Researcher: The target is the probable chemoreceptor glutamine deamidase CheD from unclassified Rhodobacterales.

Target sequence: MKTTPVIYITQGQCQISLDPDTEISTILGSCVAACLWDVEARVGGMNHFLLPFGAKAGVGGSLRYGVHSMETLINGLLGKGATRRNLRAKLFGGATMSANLGNIGSDNAKFAQEYLANEDIICVAADLEGPYARRVLFRPTTGHARVMTVRMTDVGVPIDIDAVLPEHRTNDCVLF

Starting minibinder: GISEKDLKLFAKLLKKKMKLEWGPDEIPEGEDPAILDFARQFAAEFDDETTYAQIEALKRKVQ

Modelled complex:
């Protein structure tokens, strides 16, 4: 087994690292992860957030939660020696796993893309929206990301996906 | 909502499915809080009937 240290984050968490042997990992349904790193300082990090709805949004609406998550990540990177002009980003998540879930995933994805554009942070890769969840592994010192599809069984359809597609998993991991 | 016991079962079954699909090297042996977190988010987004149906479908795949 590979002995690479992996740091797992969950919704609402942010992790930063300068350790070249570390990966940061999370699993995303409708939530979004922003992976940022400084190409010269070799420091990076990942957040994992969802824009809250209803009573949880509080005063000022759901955008404040997303802004806070992004500011926490960016300010943490700057505190570890990053500079803004050297930051690059990759975005993942924002899935809609059921046709009846509305725009939650796409709203999260749209926020993240617009935030980076407004902050003039270059987004060099993205894998957003769509019907499936994702496991992301991000190496903060290099900016390399790996994304693996989490396919849930369609319980409204009487087809056993694994029985139908055991030989279709020739490329389970996508490099970004 | 679903019980904590069933939520942990859901996460355990998801981990087994991921090991089958991606190979054991991609899923470390220790506890993976991100898988449990995803199970919680799934259970919050979908009704209990759908979540239990996923659990039953996973049992057939990994057991």
């Amino acid at each position: 087994m590979k002995t690479t240290p992996v740091i797992y984050i969950t919704q609402g968490q942010c992790q930063i690292s300068l350790d070249p042997d570390t990966e940061i990992s999370t699993i995303l349904g409708s939530c979004v992860a922003a992976c940022l790193w400084d190409v010269e300082a070799r420091v990076g990090g990942m957040n994992h957030f969802l824009l809250p709805f209803g009573a949880k949004a509080g005063v000022g609406g759901s955008l404040r939660y997303g802004v806070h998550s992004m500011e926490t990540l960016i300010n943490g990177l700057l505190g570890k020696g990053a500079t803004r002009r050297n930051l690059r980003a990759k975005l993942f998540g924002g899935a809609t796993m059921s046709a009846n879930l509305g725009n939650i995933g796409s709203d999260n994805a749209k926020f993240a893309q617009e935030y980076l554009a407004n902050e003039d942070i270059i987004c060099v890769a993205a894998d957003l929206e769509g019907p499936y969840a994702r496991r992301v592994l991000f190496r903060p010192t290099t900016g390399h990301a790996r994304v693996m599809t989490v396919r849930m069984t369609d319980v409204g359809v009487p087809i056993d996906i694994d029985a139908v597609l055991p030989e279709h998993r020739t490329n389970d991991c996508v490099l970004f | 909502g679903i019980s904590e016991k069933d939520l942990k079962l859901f996460a355990k079954l998801l981990k087994k499915k991921m090991k089958l699909e991606w190979g054991p090297d991609e899923i470390p042996e220790g506890e993976d809080p991100a898988i449990l977190d995803f199970a919680r988010q799934f259970a919050a987004e979908f009704d209990d009937e759908t979540t239990y149906a996923q659990i039953e479908a996973l049992k057939r795949k990994v057991q």

Modeller: All structures, and all judgements of whether binding rises, falls or holds, are computed rather than measured.

Researcher: Does glutamine in place of the binder's Asp37 disrupt association with the target?

Modeller: Yes, predicted association is severely disrupted. Both residues, in helix 2, lie against target Thr10 and hydrogen-bond to the backbone of target Gln11. The contacts don't explain the drop, though the lost negative charge may matter.

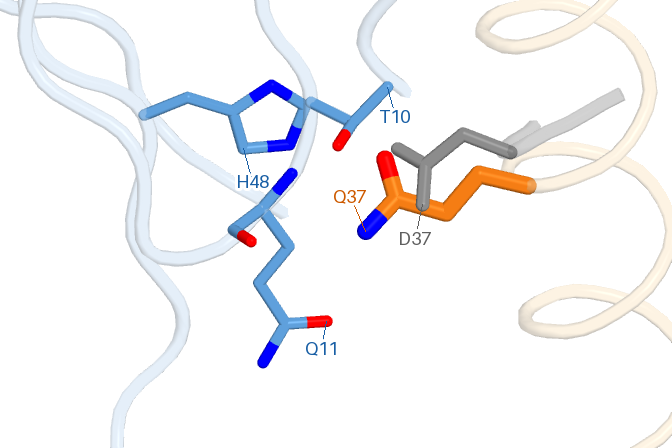
Glutamine in place of Asp37 near target Thr10 and Gln11, with the old side chain gray, the new orange and target residues blue. The close-ups each come from a single predicted structure, whose polar contacts are dashed; the discussion ignores those that don't recur across predictions.

Researcher: Is binding lost with isoleucine in place of Glu21?

Modeller: Yes, predicted binding declines sharply. This helix 1 glutamate only grazes target Asp172, and the variant can't be placed reliably, so the cause is unclear.

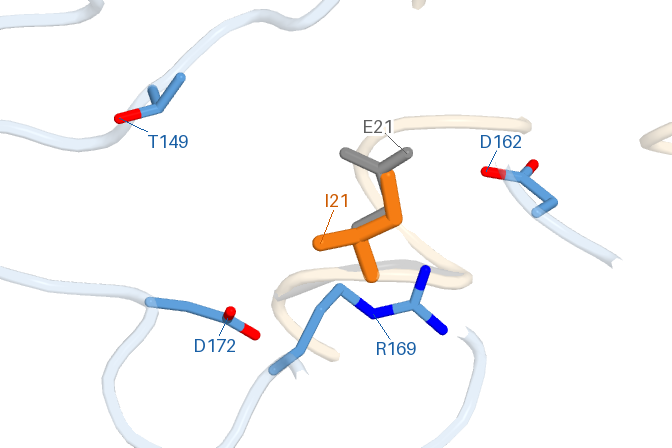
Isoleucine in place of Glu21, overlaid on the earlier pose near target Arg169 and Asp172.

Researcher: Give a verdict on methionine in place of Pro33: tighter, looser or the same?

Modeller: Looser, by prediction. The helix 2 proline rests against target Tyr8, whereas methionine just brushes target Thr10. Losing that compact ring contact probably hurts.

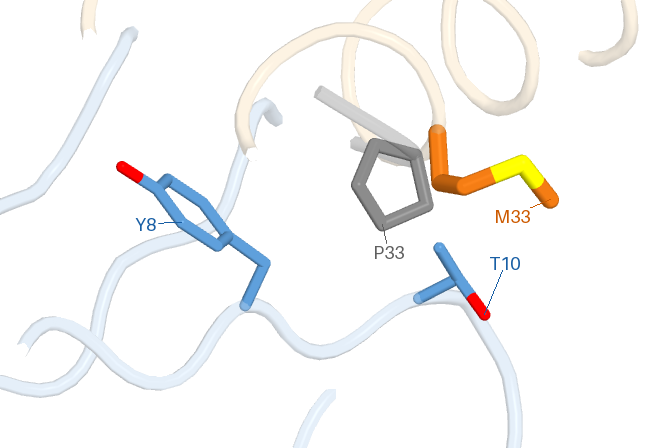
Methionine in place of Pro33, beside target Tyr8 and Thr10.

Researcher: Could histidine in place of Phe46 boost affinity?

Modeller: No, it's expected to reduce binding greatly. This loop phenylalanine nestles against target Met97, Ser98 and Leu101. Histidine may suit that largely greasy patch less well, but its variant has no dependable pose.

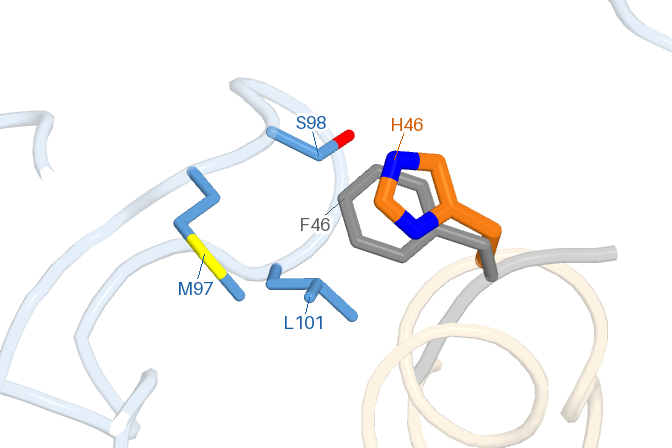
Histidine in place of Phe46, with target Met97, Ser98 and Leu101.

Researcher: What's the outcome of lysines in place of Glu26 and Glu29, plus tyrosine in place of Phe38?

Modeller: A large predicted reduction, with the pose uncertain. In the reference, the best design so far, loop residue Glu26 forms a salt bridge with target Arg146, while Glu29 hardly participates. Phe38, in helix 2, sits among target Ile27, Met97, Ala133 and Met152. Charge reversal or a hydroxyl in that nonpolar site could be responsible.

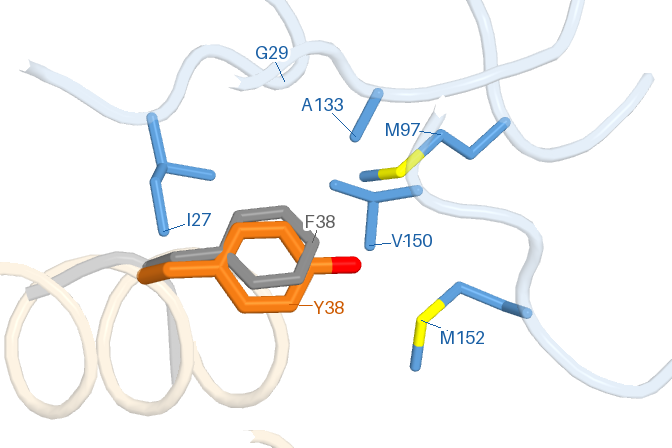
Tyrosine in place of Phe38, overlaid on the earlier pose among target Ile27, Met97, Ala133 and Met152.

Researcher: Do phenylalanine in place of Leu20, asparagine in place of Pro24 and arginine in place of Gln54 disrupt association?

Modeller: Yes, severely in the prediction, and no trustworthy pose emerges. Of the original three, only Gln54 in helix 3 steadily engages the target, touching its Met152, Thr153 and Val155. That makes arginine a suspect, though the other mutations might disturb the fold.

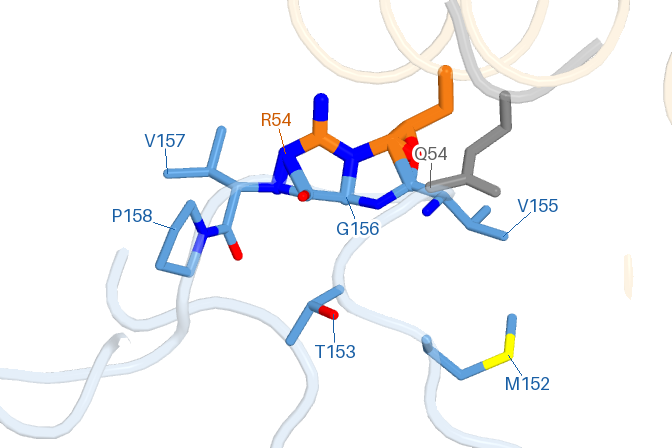
Arginine in place of Gln54, near target Met152, Thr153 and Val155.

Researcher: Is binding lost with aspartate in place of Pro28?

Modeller: No, predicted binding is gained. The loop proline simply leans on target Tyr8, while aspartate hydrogen-bonds to it. Binder Glu26 also gains a salt bridge to target Arg135, and binder Trp22 a hydrogen bond to target Thr149's backbone. These polar links plausibly help, and this variant becomes the reference.

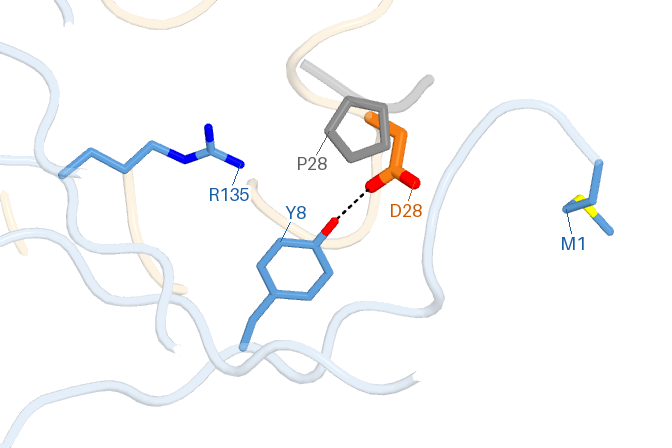
Aspartate in place of Pro28, with target Tyr8 and Arg135.

Researcher: Tighter, looser or the same with aspartate in place of Glu21, phenylalanine in place of Trp22 and aspartate in place of Gly30?

Modeller: Tighter, as modelled. In helix 1, Asp21 avoids the glutamate's close approach to the like-charged target Asp172. Phe22 keeps target Met148 and Val150 but gives up Arg135 and Thr149. In helix 2, Asp30 settles against target Tyr8. No single mutation can take the credit, and all three join the reference.

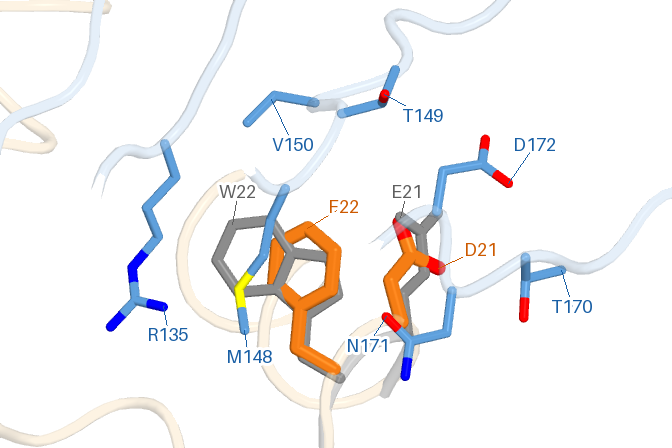
Phenylalanine in place of Trp22 and aspartate in place of Glu21, near target Met148, Val150 and Asp172.

Researcher: Could phenylalanines in place of the binder's Met18 and Ile27, with arginine in place of Lys61, boost affinity?

Modeller: No, they're expected to reduce it. Binder position 18 shifts from target Ile27 to Val150, loop position 27 stays on target Arg135, and position 61 has no steady partner. Binder Ile35 also leaves target Ile27, so poorer coverage there may contribute.

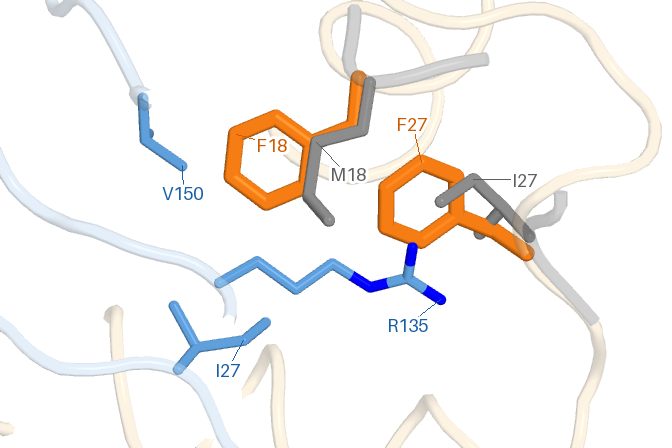
Phenylalanines in place of binder Met18 and Ile27, with target Ile27, Arg135 and Val150.

Researcher: What's the outcome of arginine in place of Lys61 alone?

Modeller: No meaningful predicted shift. This helix 3 position keeps its charge and merely skims target Glu167, which points to the phenylalanines for the previous loss. The reference keeps lysine.

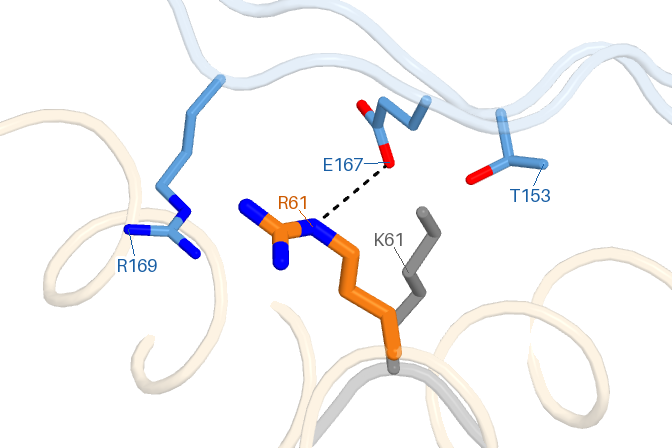
Arginine in place of Lys61, near target Thr153 and Glu167.

Researcher: Do arginine in place of Asp25, glutamine in place of Glu31 and isoleucine in place of Phe46 disrupt association?

Modeller: Yes, predicted association weakens. The loop's Arg25 scarcely reaches the target, and Ile46 still meets target Met97 and Ser98. Neutral Gln31, in helix 2, loses the salt bridge to target Arg135, a plausible cause.

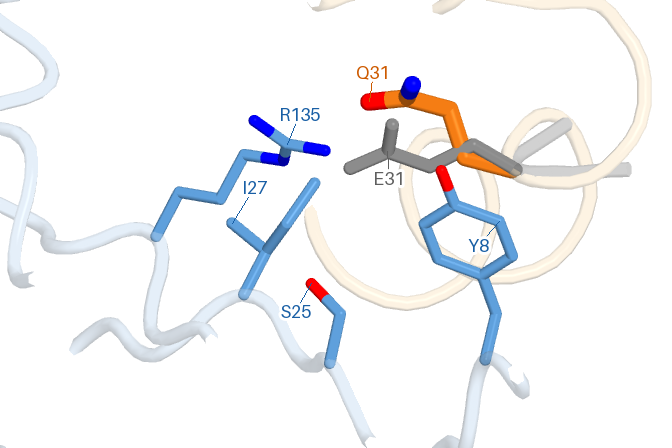
Glutamine in place of Glu31, with target Tyr8 and Arg135.

Researcher: Is binding lost with aspartate in place of Glu31?

Modeller: Yes, computed binding declines steeply. Aspartate still pairs with target Arg135 and adds target Lys2. However, binder Glu26 loses its bridge to that arginine, and binder Asp28 its hydrogen bond to target Tyr8. The shorter side chain seems to preserve its own pairing at its neighbours' expense.

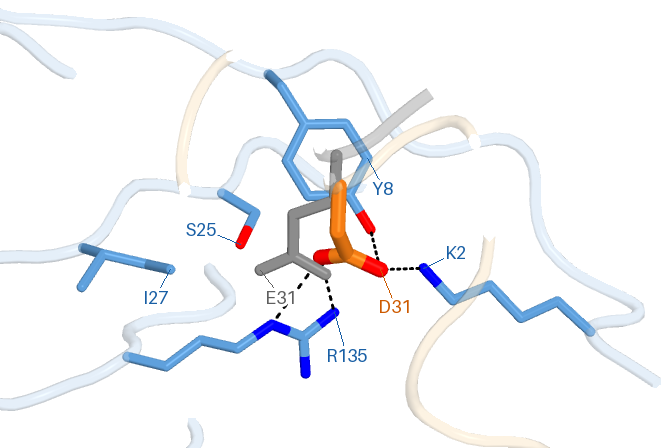
Aspartate in place of Glu31, with target Lys2, Tyr8 and Arg135.

Researcher: Your verdict on valine in place of Leu14, methionine in place of Ala34 and tyrosine in place of Glu45?

Modeller: Much looser, by prediction. In helix 1, the smaller valine nearly loses target Met152. In helix 2, methionine presses on target Tyr8, Thr26 and Ile27 where alanine made only light contact, and tyrosine trades a hydrogen bond to target Ser30 for hydrophobic contacts. The added packing apparently doesn't compensate.

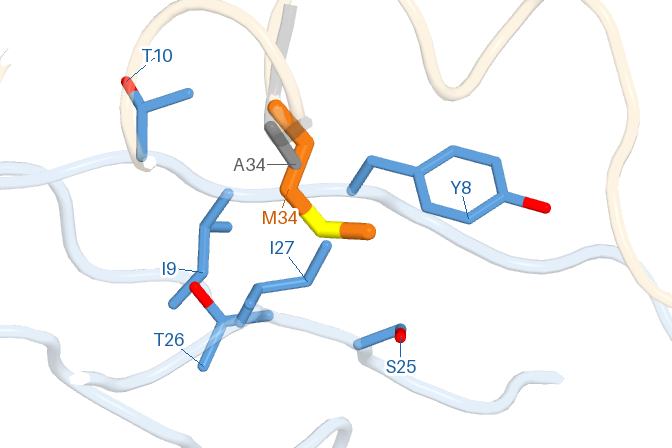
Methionine in place of Ala34, near target Tyr8, Thr26 and Ile27.

Researcher: Could tryptophan in place of Glu31, lysine in place of Glu45 and tyrosine in place of Phe46 boost affinity?

Modeller: No, predicted binding falls heavily, and the placement is unreliable. Removing the glutamates that engage target Arg135 and Ser30 may be why.

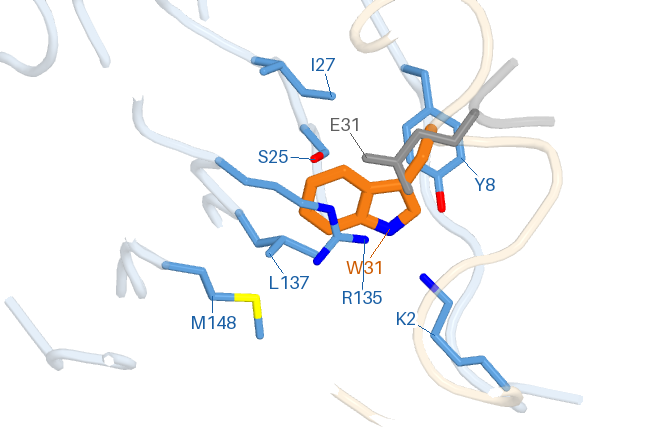
Tryptophan in place of Glu31, overlaid on the earlier pose near target Tyr8 and Arg135.

Researcher: What's the outcome of tyrosines in place of binder Ile27 and Phe46, with glutamine in place of Glu31?

Modeller: A large predicted reduction. Tyr46 gains a hydrogen bond to target Met97's backbone, but positions 27 and 31 both release target Arg135, and binder Asp28 loses its bond to target Tyr8. Those losses probably dominate.

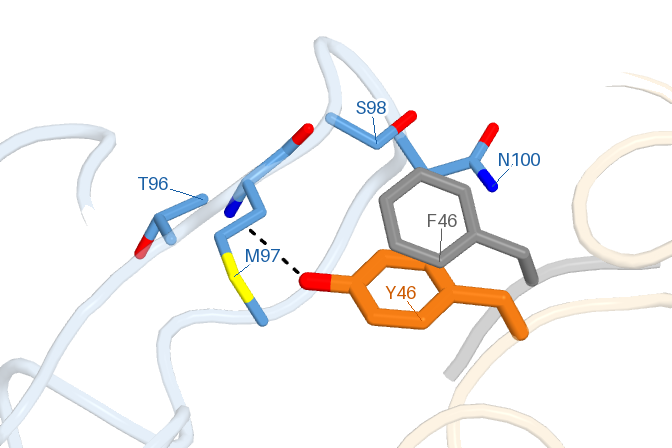
Tyrosine in place of Phe46, beside target Met97 and Ser98.

Researcher: Do serine in place of Gln41, asparagine in place of Phe46 and glutamate in place of Gln54 disrupt association?

Modeller: No, predicted association is essentially unaffected, and the reference stands. Serine, in helix 2, drops a hydrogen bond to target His48, while glutamate retains glutamine's bonds to target Thr153. Asparagine hydrogen-bonds to target Ser98 and the Met97 backbone, perhaps offsetting the missing ring.

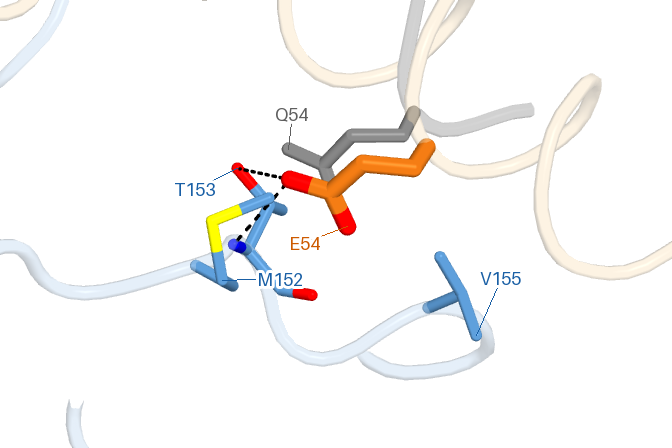
Glutamate in place of Gln54, with target Met152, Thr153 and Val155.

Researcher: Is binding lost with phenylalanine in place of Met18 alone?

Modeller: Yes, modelled binding drops sharply. The ring keeps target Ile27 and adds Val150, but binder Lys17 loses its hydrogen bond to target Arg151's backbone, and binder Glu26 its bridge to target Arg135. Rigid bulk may nudge helix 1 out of position.

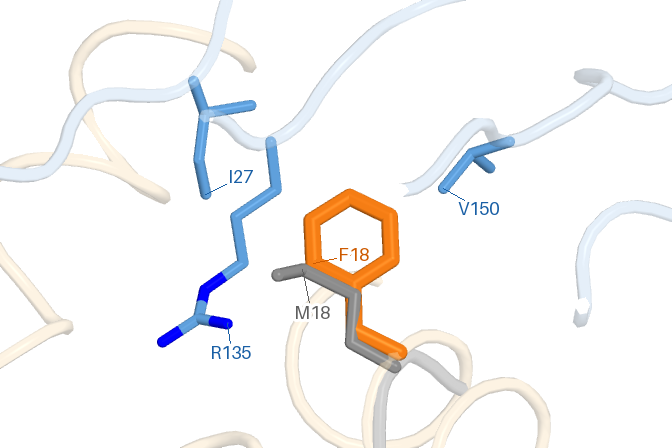
Phenylalanine in place of Met18, among target Ile27, Arg135 and Val150.

Researcher: Tighter, looser or the same with alanine in place of Asp28, methionine in place of Asp37 and isoleucine in place of Leu58?

Modeller: Far looser, as computed. The aspartates' hydrogen bonds to target Tyr8 and the Gln11 backbone disappear, which probably matters more than Ile58, in helix 3, grazing target Thr153.

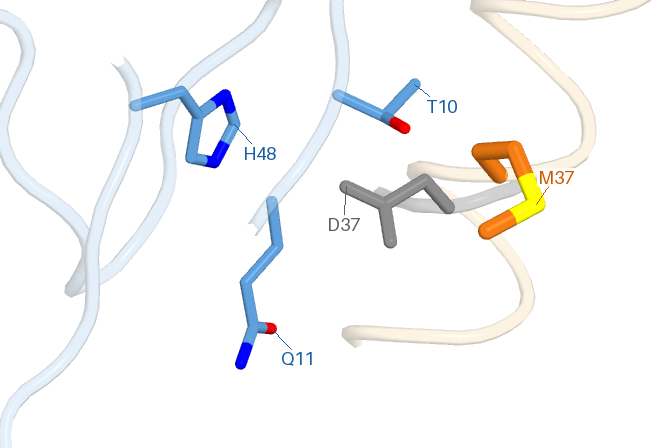
Methionine in place of Asp37, near target Thr10, Gln11 and His48.

Researcher: Which design comes out best overall?

Modeller: The predictions favor the one with aspartates in place of Glu21, Pro28 and Gly30, and phenylalanine in place of Trp22.

Final sequence: GISEKDLKLFAKLLKKKMKLDFGPDEIDEDEDPAILDFARQFAAEFDDETTYAQIEALKRKVQ

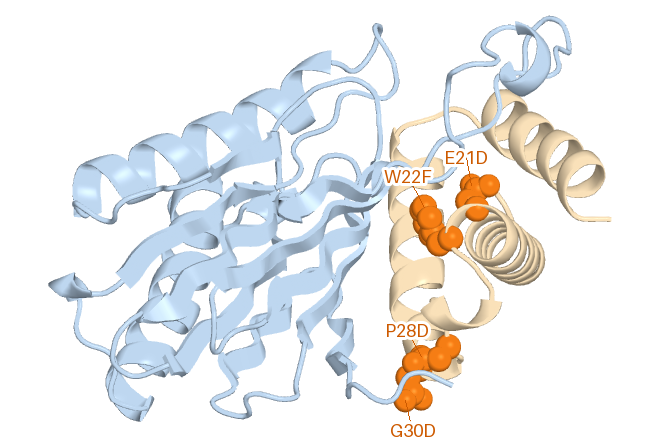
The final complex, with the target pale blue, the binder pale orange and the mutated side chains as orange spheres.

Researcher: What does this target want from a binder?

Modeller: The predictions favor an acidic cluster beside a hydrophobic core. Binder Glu26, Asp28, Asp30 and Glu31 engage the target's Tyr8, Arg135 and Arg146, and position 31 appears to need glutamate's length. In the core, binder Phe10, Leu14, Met18, Phe22, Ile35, Phe38 and Phe42 cover the target's Ile27, Met97, Met148, Val150 and Met152. Binder Lys17, Asp37, Glu45 and Gln54 add hydrogen bonds.

On the binder, they also favor keeping Pro33 and Asp37, and avoiding phenylalanine at 18, isoleucine at 21 and histidine at 46, although asparagine at 46 and glutamate at 54 are tolerated in combination. Above all, they disfavor variants that gain a local contact while loosening the network around target Tyr8 and Arg135.